Q: The target is a zinc finger DksA/TraR C4-type domain-containing protein from Microbacterium.

Target sequence: MDVDPTEGIEPDFAGFIADRRAALHERIGMLERQLEGIRRAREEWTDDEHDPEGSTLITEWSRAEGLRAEHLAELAELDRAQERLDAGRYGVCERCGTPLLPGRLRLRPAATLCVPCVDATRGGR

Starting nanobody, numbered sequentially along its chain: DVQLQASGGGSVQAGGSLRLSCVASQNIFNFYIMGWYRQVPGSQRERVALIVFSIKLYAGSVEGRFTISRDNAKNSIYLQMNNLKPEDSAVYYCRATDDNSYWGQGTQVTVSS

Structure prediction before any mutation:
Amino acid sequence: MDVDPTEGIEPDFAGFIADRRAALHERIGMLERQLEGIRRAREEWTDDEHDPEGSTLITEWSRAEGLRAEHLAELAELDRAQERLDAGRYGVCERCGTPLLPGRLRLRPAATLCVPCVDATRGGR
Amino acid sequence: DVQLQASGGGSVQAGGSLRLSCVASQNIFNFYIMGWYRQVPGSQRERVALIVFSIKLYAGSVEGRFTISRDNAKNSIYLQMNNLKPEDSAVYYCRATDDNSYWGQGTQVTVSS
Repeated sequence: MDVDPTEGIEPDFAGFIADRRAALHERIGMLERQLEGIRRAREEWTDDEHDPEGSTLITEWSRAEGLRAEHLAELAELDRAQERLDAGRYGVCERCGTPLLPGRLRLRPAATLCVPCVDATRGGR
Repeated sequence: DVQLQASGGGSVQAGGSLRLSCVASQNIFNFYIMGWYRQVPGSQRERVALIVFSIKLYAGSVEGRFTISRDNAKNSIYLQMNNLKPEDSAVYYCRATDDNSYWGQGTQVTVSS
């Protein structure tokens, strides 16, 4: 009789979360270096009003900042997932108590609701 | 100490092509910006092309004719120069920037009409 719904899942998800966090930190570090490079290039290129390359730097800055913000948000979600894992609450729908599908957790490690409960909260309250 | 070695210059007829190479003595991933500049005697050194990771910027006078590229495995950047014009004649320099700025020695490009 299993009293812990996360039994047999923990080695997979603990390792998956750790690997995902490491990958995100690496990507964020690369984006931060890109942003610094863009900032320096803009200082060199800022007085050339007739150069079409000026708008390229602004566009690339916005893209890199957007990606960085998305990765930071995912790190925060993984922090919350780790807290649930540590507390023995991971992998169970917080509304109905049904175990979450393993495929859903691999795609969205921070998921807290099963698909039907997500739909129910979206459609009503 | 960063060392940059530029090469590939020479003489060519108008309409011709040349490819410049710049090899760095260390991993070019460590630089924020690398690029090519050129100078005609008596003038200020002017920007030709910059590469910022995957972003490539060009002076208006060379856009469409020149292509900058980077090969991290060879610690090199390149400048492919097509449809060369007499006004492209200059000494070309490569530059790399981290917290400091480093310059290579120049390579002469001469374009005959």

A: All structures and effects on binding here are a prediction model's presumably reasonable guesses, not measurements.

Q: What does Tyr32→Thr/Phe53→Glu/Lys56→Gln do to the binder?

A: Tyr32 in CDR1 lies against target Arg33, Glu36, Gly37 and Arg40. In CDR2, Phe53 meets target Arg33 and Gln34, and Lys56 grazes target Glu53. Predicted affinity falls sharply, and the mutant cannot be placed reliably. Taking two rings off the target helix is a plausible cause.

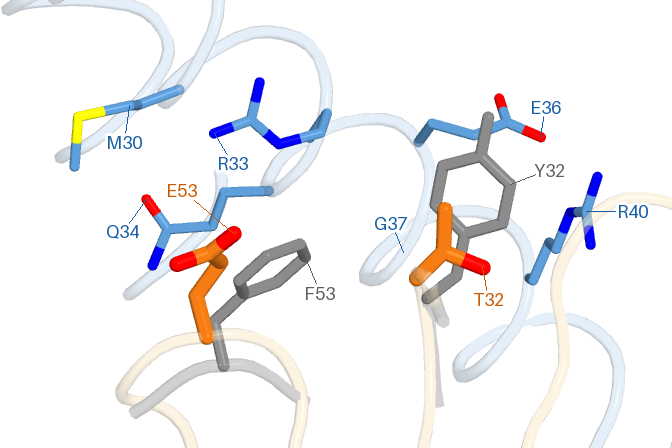
Tyr32→Thr/Phe53→Glu near target Arg33, Gln34 and Arg40, with old side chains gray, new ones orange and target residues blue. Here and below, any dashes link polar atoms that lie close in one sampled model; the discussion ignores those that don't recur across predictions.

Q: What about Ile33→Leu/Phe53→Leu?

A: Binder Ile33 rests on target Arg40 and Ala41, further along the helix than Phe53. The mutant is predicted to bind more weakly. Leu33 keeps both partners, but Leu53 retains only target Gln34, and binder Tyr32 leaves target Gly37. Added packing elsewhere, on target Ala41 and Glu44, apparently fails to compensate.

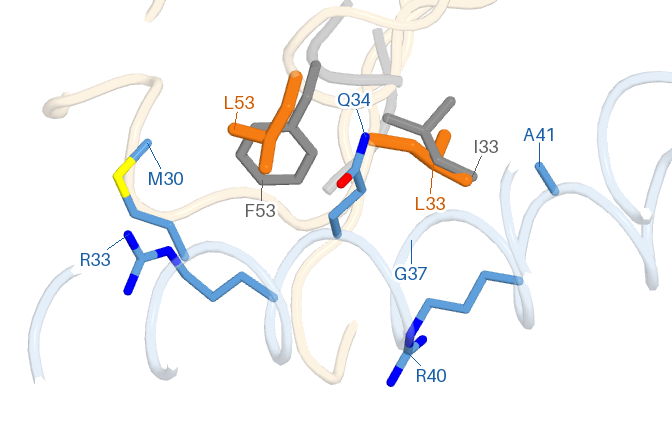
Ile33→Leu/Phe53→Leu beside target Arg33, Gln34, Arg40 and Ala41.

Q: And Leu50→Glu/Tyr58→Asn, in CDR2?

A: Leu50 sits against target Trp45, while Tyr58 only brushes target Trp45 and Glu53. The modelled interface improves, and this becomes the working design. Glu50 keeps the packing and adds a hydrogen bond to Trp45, and Asn58 makes a backbone hydrogen bond with target Glu53. Together these may outweigh placing Glu50 near the like charge of target Glu44, which also loses its hydrogen bond from binder Tyr37.

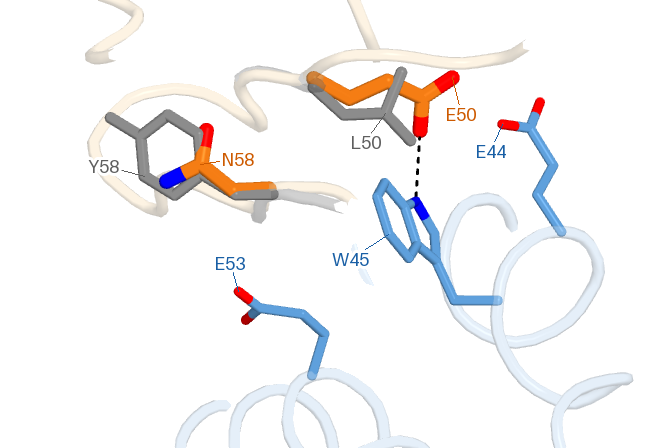
Leu50→Glu/Tyr58→Asn with target Glu44, Trp45 and Glu53.

Q: From there, how does Tyr32→Lys/Val52→His fare?

A: Tyr32 covers the target helix from Arg33 to Arg40, and Val52 tucks against target Gly37 and Ile38. The modelled interaction gets much weaker, with no dependable binding position. Lysine between two target arginines could be repelled, and histidine may fit poorly in valine's space.

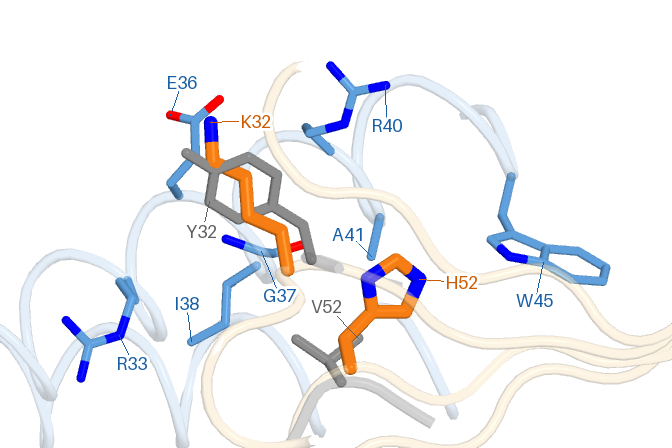
Tyr32→Lys/Val52→His near target Arg33, Gly37, Ile38 and Arg40.

Q: What happens with Val52→Tyr/Leu57→Met?

A: Val52 has that spot on the helix, and binder Leu57 touches the target's Trp45, Glu53 and Leu57. Predicted affinity falls. Tyr52 hydrogen-bonds to the backbone of target Arg33 and Gln34, and Met57 trades target Glu53 for Ala41. However, the binder shifts: its Phe31 and Ile55 gain contacts, but its Tyr32 leaves target Arg33 and Glu36, and its Phe29 loses a backbone hydrogen bond. The new contacts seem to come at the cost of better ones.

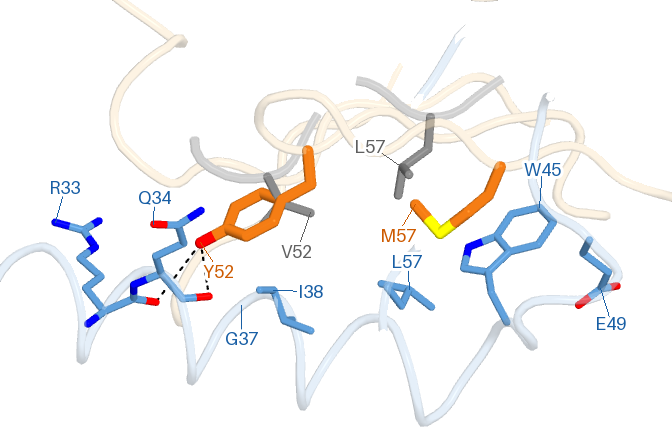
Val52→Tyr/Leu57→Met among target Arg33, Gln34, Ile38 and Trp45.

Q: How about Ser54→Leu/Asn58→Met/Asp99→Glu?

A: Ser54 has no consistent partner, Asn58 bonds with target Glu53, and Asp99 in CDR3 forms a salt bridge with target Arg40. The modelled interface deteriorates greatly. Leu54 finds no partner either, Met58 merely skims target Trp45, and Glu99 hardly reaches Arg40. Losing the polar links probably contributes, as may binder Phe53 leaving target Arg33.

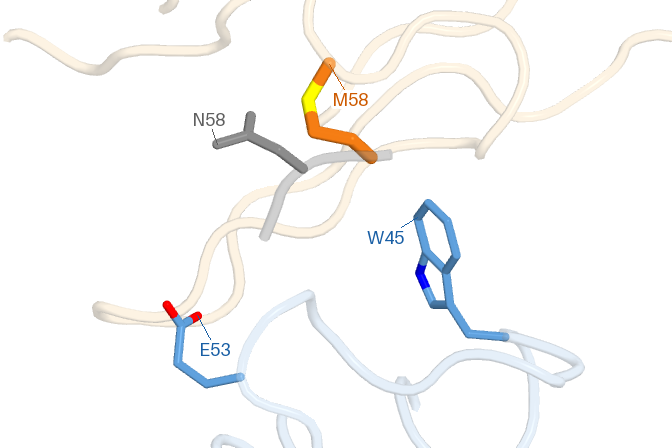
Asn58→Met beside target Trp45 and Glu53.

Q: What comes of Ile55→Leu/Asp98→Arg?

A: Ile55 leans on target Ile38 and Glu60, and Asp98 has a backbone hydrogen bond with target Arg40. This mutant is predicted to bind far more weakly, and its placement is uncertain. A positive charge near Arg40 is a reasonable suspect, though the altered branching at position 55 could matter too.

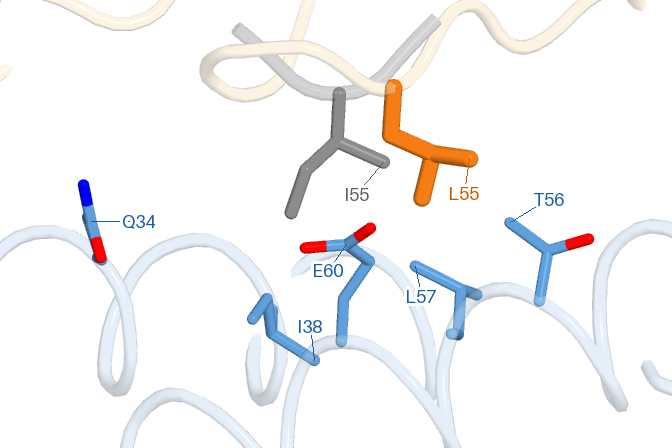
Ile55→Leu near target Ile38, Thr56 and Glu60.

Q: And Asn30→Gly/Ile33→Thr/Leu57→Lys?

A: Asn30 makes a backbone hydrogen bond with target Arg33, while binder Ile33 and Leu57 cover target Ala41 and Trp45, respectively. Predicted affinity drops steeply, and no convincing complex emerges. Making two hydrophobic contact residues polar may undermine packing, and glycine could loosen CDR1.

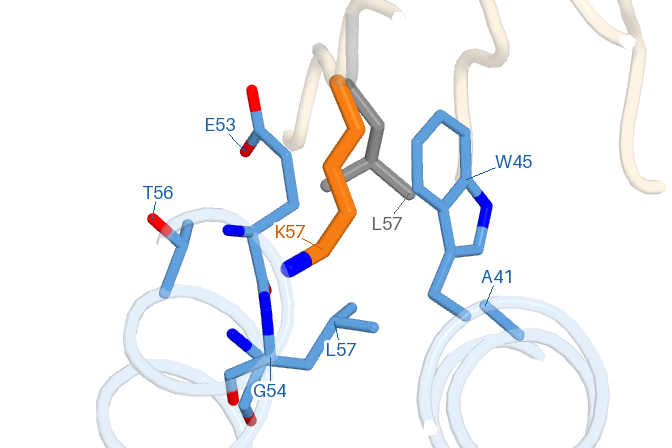
Leu57→Lys, overlaid on the working design's pose, near target Ala41, Trp45 and Leu57.

Q: What does Ile33→Ser/Asn58→Tyr do?

A: Ile33 contacts target Arg40 and Ala41, and Asn58, which reverts to its starting residue here, bonds with target Glu53. The modelled interaction gets weaker. Ser33 makes no lasting contact, Tyr58 only grazes target Trp45, Asp51 and Glu53, and binder Val52 leaves target Ile38. Serine is probably too small to replace isoleucine, and the lost hydrogen bond may add to the cost.

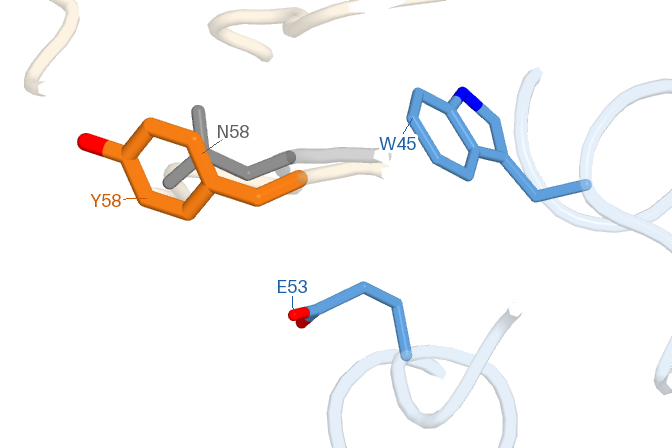
Asn58→Tyr with target Trp45 and Glu53.

Q: What about the adjacent pair Lys56→Glu/Leu57→Arg?

A: Lys56 lightly touches target Glu53, and binder Leu57 lies against the target's Trp45, Glu53 and Leu57. There is a large fall in predicted affinity, with no reliable pose to inspect. Glutamate may be repelled by the acidic target loop, while arginine brings charge to a largely hydrophobic patch.

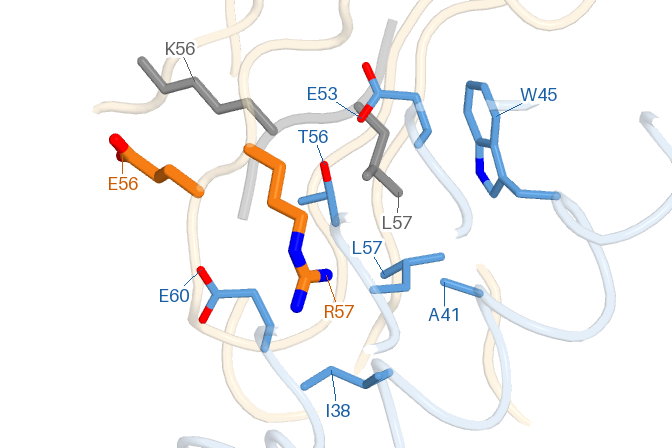
Lys56→Glu/Leu57→Arg, overlaid on the working design's pose, near target Trp45, Glu53 and Leu57.

Q: How does Tyr32→Ala/Glu50→Leu turn out?

A: Tyr32 spans the target helix, and Glu50 hydrogen-bonds to target Trp45. The modelled interface deteriorates severely, leaving the binder's position unresolved. The starting design docks with Leu50, so suspicion falls mainly on losing the tyrosine, although that substitution is not tested alone.

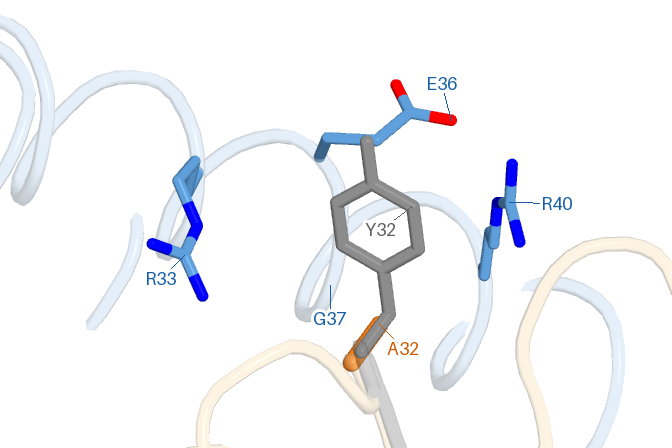
Tyr32→Ala against target Arg33, Glu36, Gly37 and Arg40.

Q: And Phe29→Ile/Phe53→Gln/Asp99→Gln?

A: Both phenylalanines touch target Arg33, and Asp99 pairs with target Arg40. The mutant is predicted to bind more weakly. Ile29 scarcely meets Arg33, Gln53 keeps only target Gln34, and neutral Gln99 cannot form a salt bridge. A looser hold on both target arginines may explain the decline.

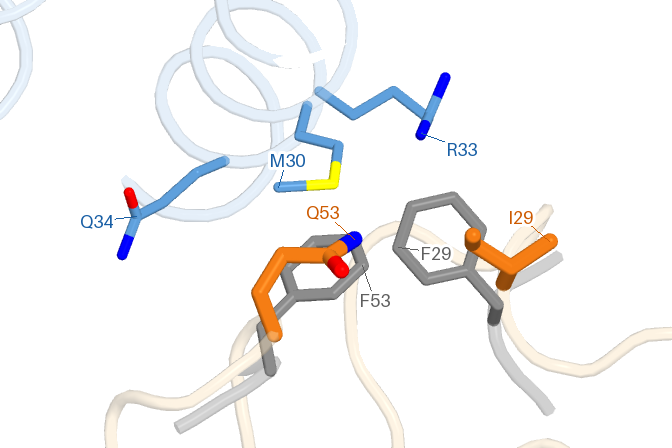
Phe29→Ile/Phe53→Gln near target Met30, Arg33 and Gln34.

Q: What happens with Arg95→Lys/Asp99→Glu in CDR3?

A: Arg95 and Asp99 form salt bridges with target Glu44 and Arg40, respectively. Predicted affinity is essentially unchanged, and the working design stays. Both replacements keep their charge but make only glancing contact, suggesting that these bridges contribute little. That also points away from Asp99→Glu as the main problem in the earlier triple mutant containing it.

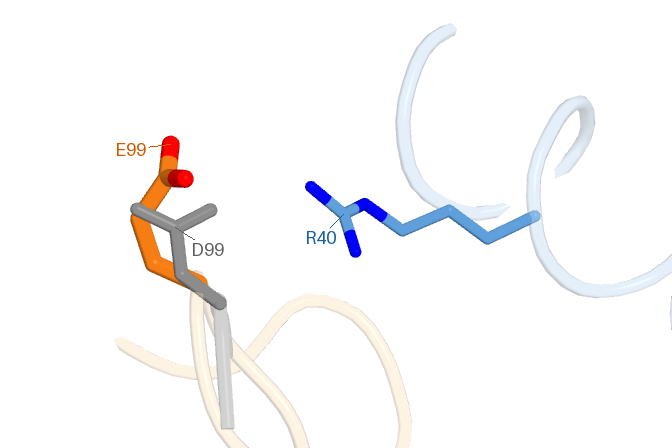
Asp99→Glu beside target Arg40.

Q: How about Phe29→Glu/Asn30→Arg/Leu57→Tyr?

A: Phe29 and Asn30 both make backbone hydrogen bonds with target Arg33, and binder Leu57 sits by target Trp45. The modelled interaction gets far weaker, and no trustworthy pose results. Losing the Phe29 ring and putting arginine near target Arg33 could unsettle CDR1. The effect of Tyr57 cannot be separated out.

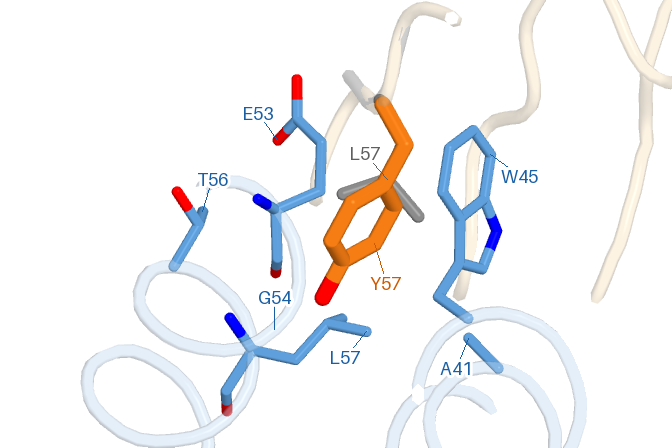
Leu57→Tyr, overlaid on the working design's pose, near target Ala41, Trp45 and Glu53.

Q: What comes of Phe53→Ile/Leu57→Phe/Arg95→Ile?

A: Phe53 contacts target Arg33 and Gln34, binder Leu57 meets target Trp45, Glu53 and Leu57, and Arg95 pairs with target Glu44. Predicted affinity rises, making this the working design. The binder shifts, with Ile53 against target Gln34, Ile38 and Glu60, and Phe57 against target Ala41, Trp45 and His50. Binder Ser54 gains a backbone-to-backbone hydrogen bond with target Ser55, and binder Ile55 adds target Thr56 and Leu57.

A closer CDR2 fit plausibly outweighs the losses, which include the salt bridge, since Ile95 has no stable partner, and the bond from binder Asn58 to target Glu53. No single substitution can take the credit.

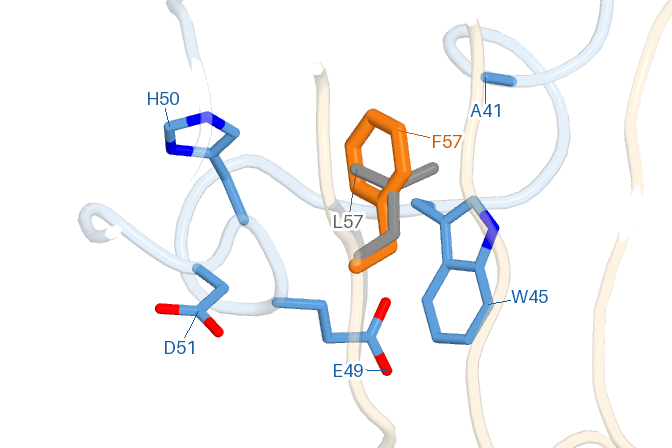
Leu57→Phe, with the previous binder overlaid on the new pose, near target Ala41, Trp45 and His50.

Q: From there, what does Tyr32→Phe/Phe57→Met do?

A: Tyr32 now rests on target Arg33, Glu36 and Arg40, and Phe57 on target Ala41, Trp45 and His50. The mutant is predicted to bind much more weakly. Both new residues keep those partners, so their contacts do not explain the drop. Elsewhere, binder Phe29 leaves target Met30, binder Ile55 leaves target Ile38, and binder Ser54 loses its backbone pairing with target Ser55. The hydroxyl at 32, the ring at 57 or both may help seat the binder.

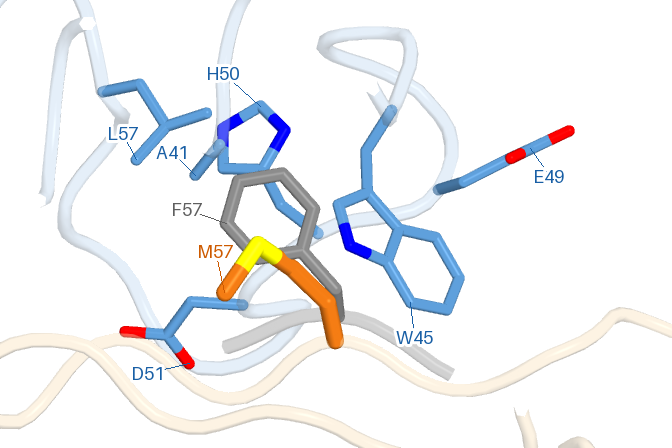
Phe57→Met among target Ala41, Trp45 and His50.

Q: Which design comes out best overall?

A: The one carrying Leu50→Glu/Phe53→Ile/Leu57→Phe/Tyr58→Asn/Arg95→Ile. It is predicted to bind far more tightly than the start, with moderate confidence in its modelled interface.

Final sequence: DVQLQASGGGSVQAGGSLRLSCVASQNIFNFYIMGWYRQVPGSQRERVAEIVISIKFNAGSVEGRFTISRDNAKNSIYLQMNNLKPEDSAVYYCIATDDNSYWGQGTQVTVSS

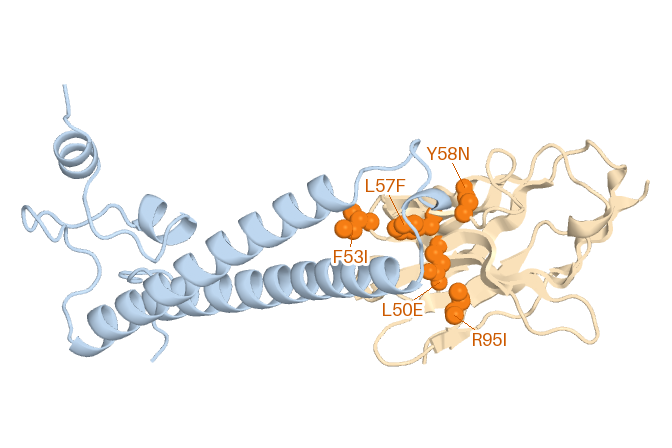
The whole final complex, with the target pale blue, the binder pale orange and side chains that differ from the start as orange spheres.

Q: What does this target want from a binder?

A: The predictions favor packing along the target helix from Met30 to Ala41, using binder Phe29, Tyr32 and Ile33, a compact Val52, and branched hydrophobic residues at 53 and 55. Around target Trp45, they favor phenylalanine at binder 57 and a hydrogen-bonding glutamate at 50, supported by framework Arg47. Binder residues 54, 56 and 58 pair backbone to backbone with target Ser55, Asp51 and Glu49, and asparagine, which also bonds to target Asp51, looks preferable at 58. The CDR3 salt bridges appear less important.

The predictions argue against replacing binder Tyr32, or using small polar residues at 33, bulky ones at 52 or positive charge at 57. Every mutant combines substitutions, so each of these preferences remains an inference.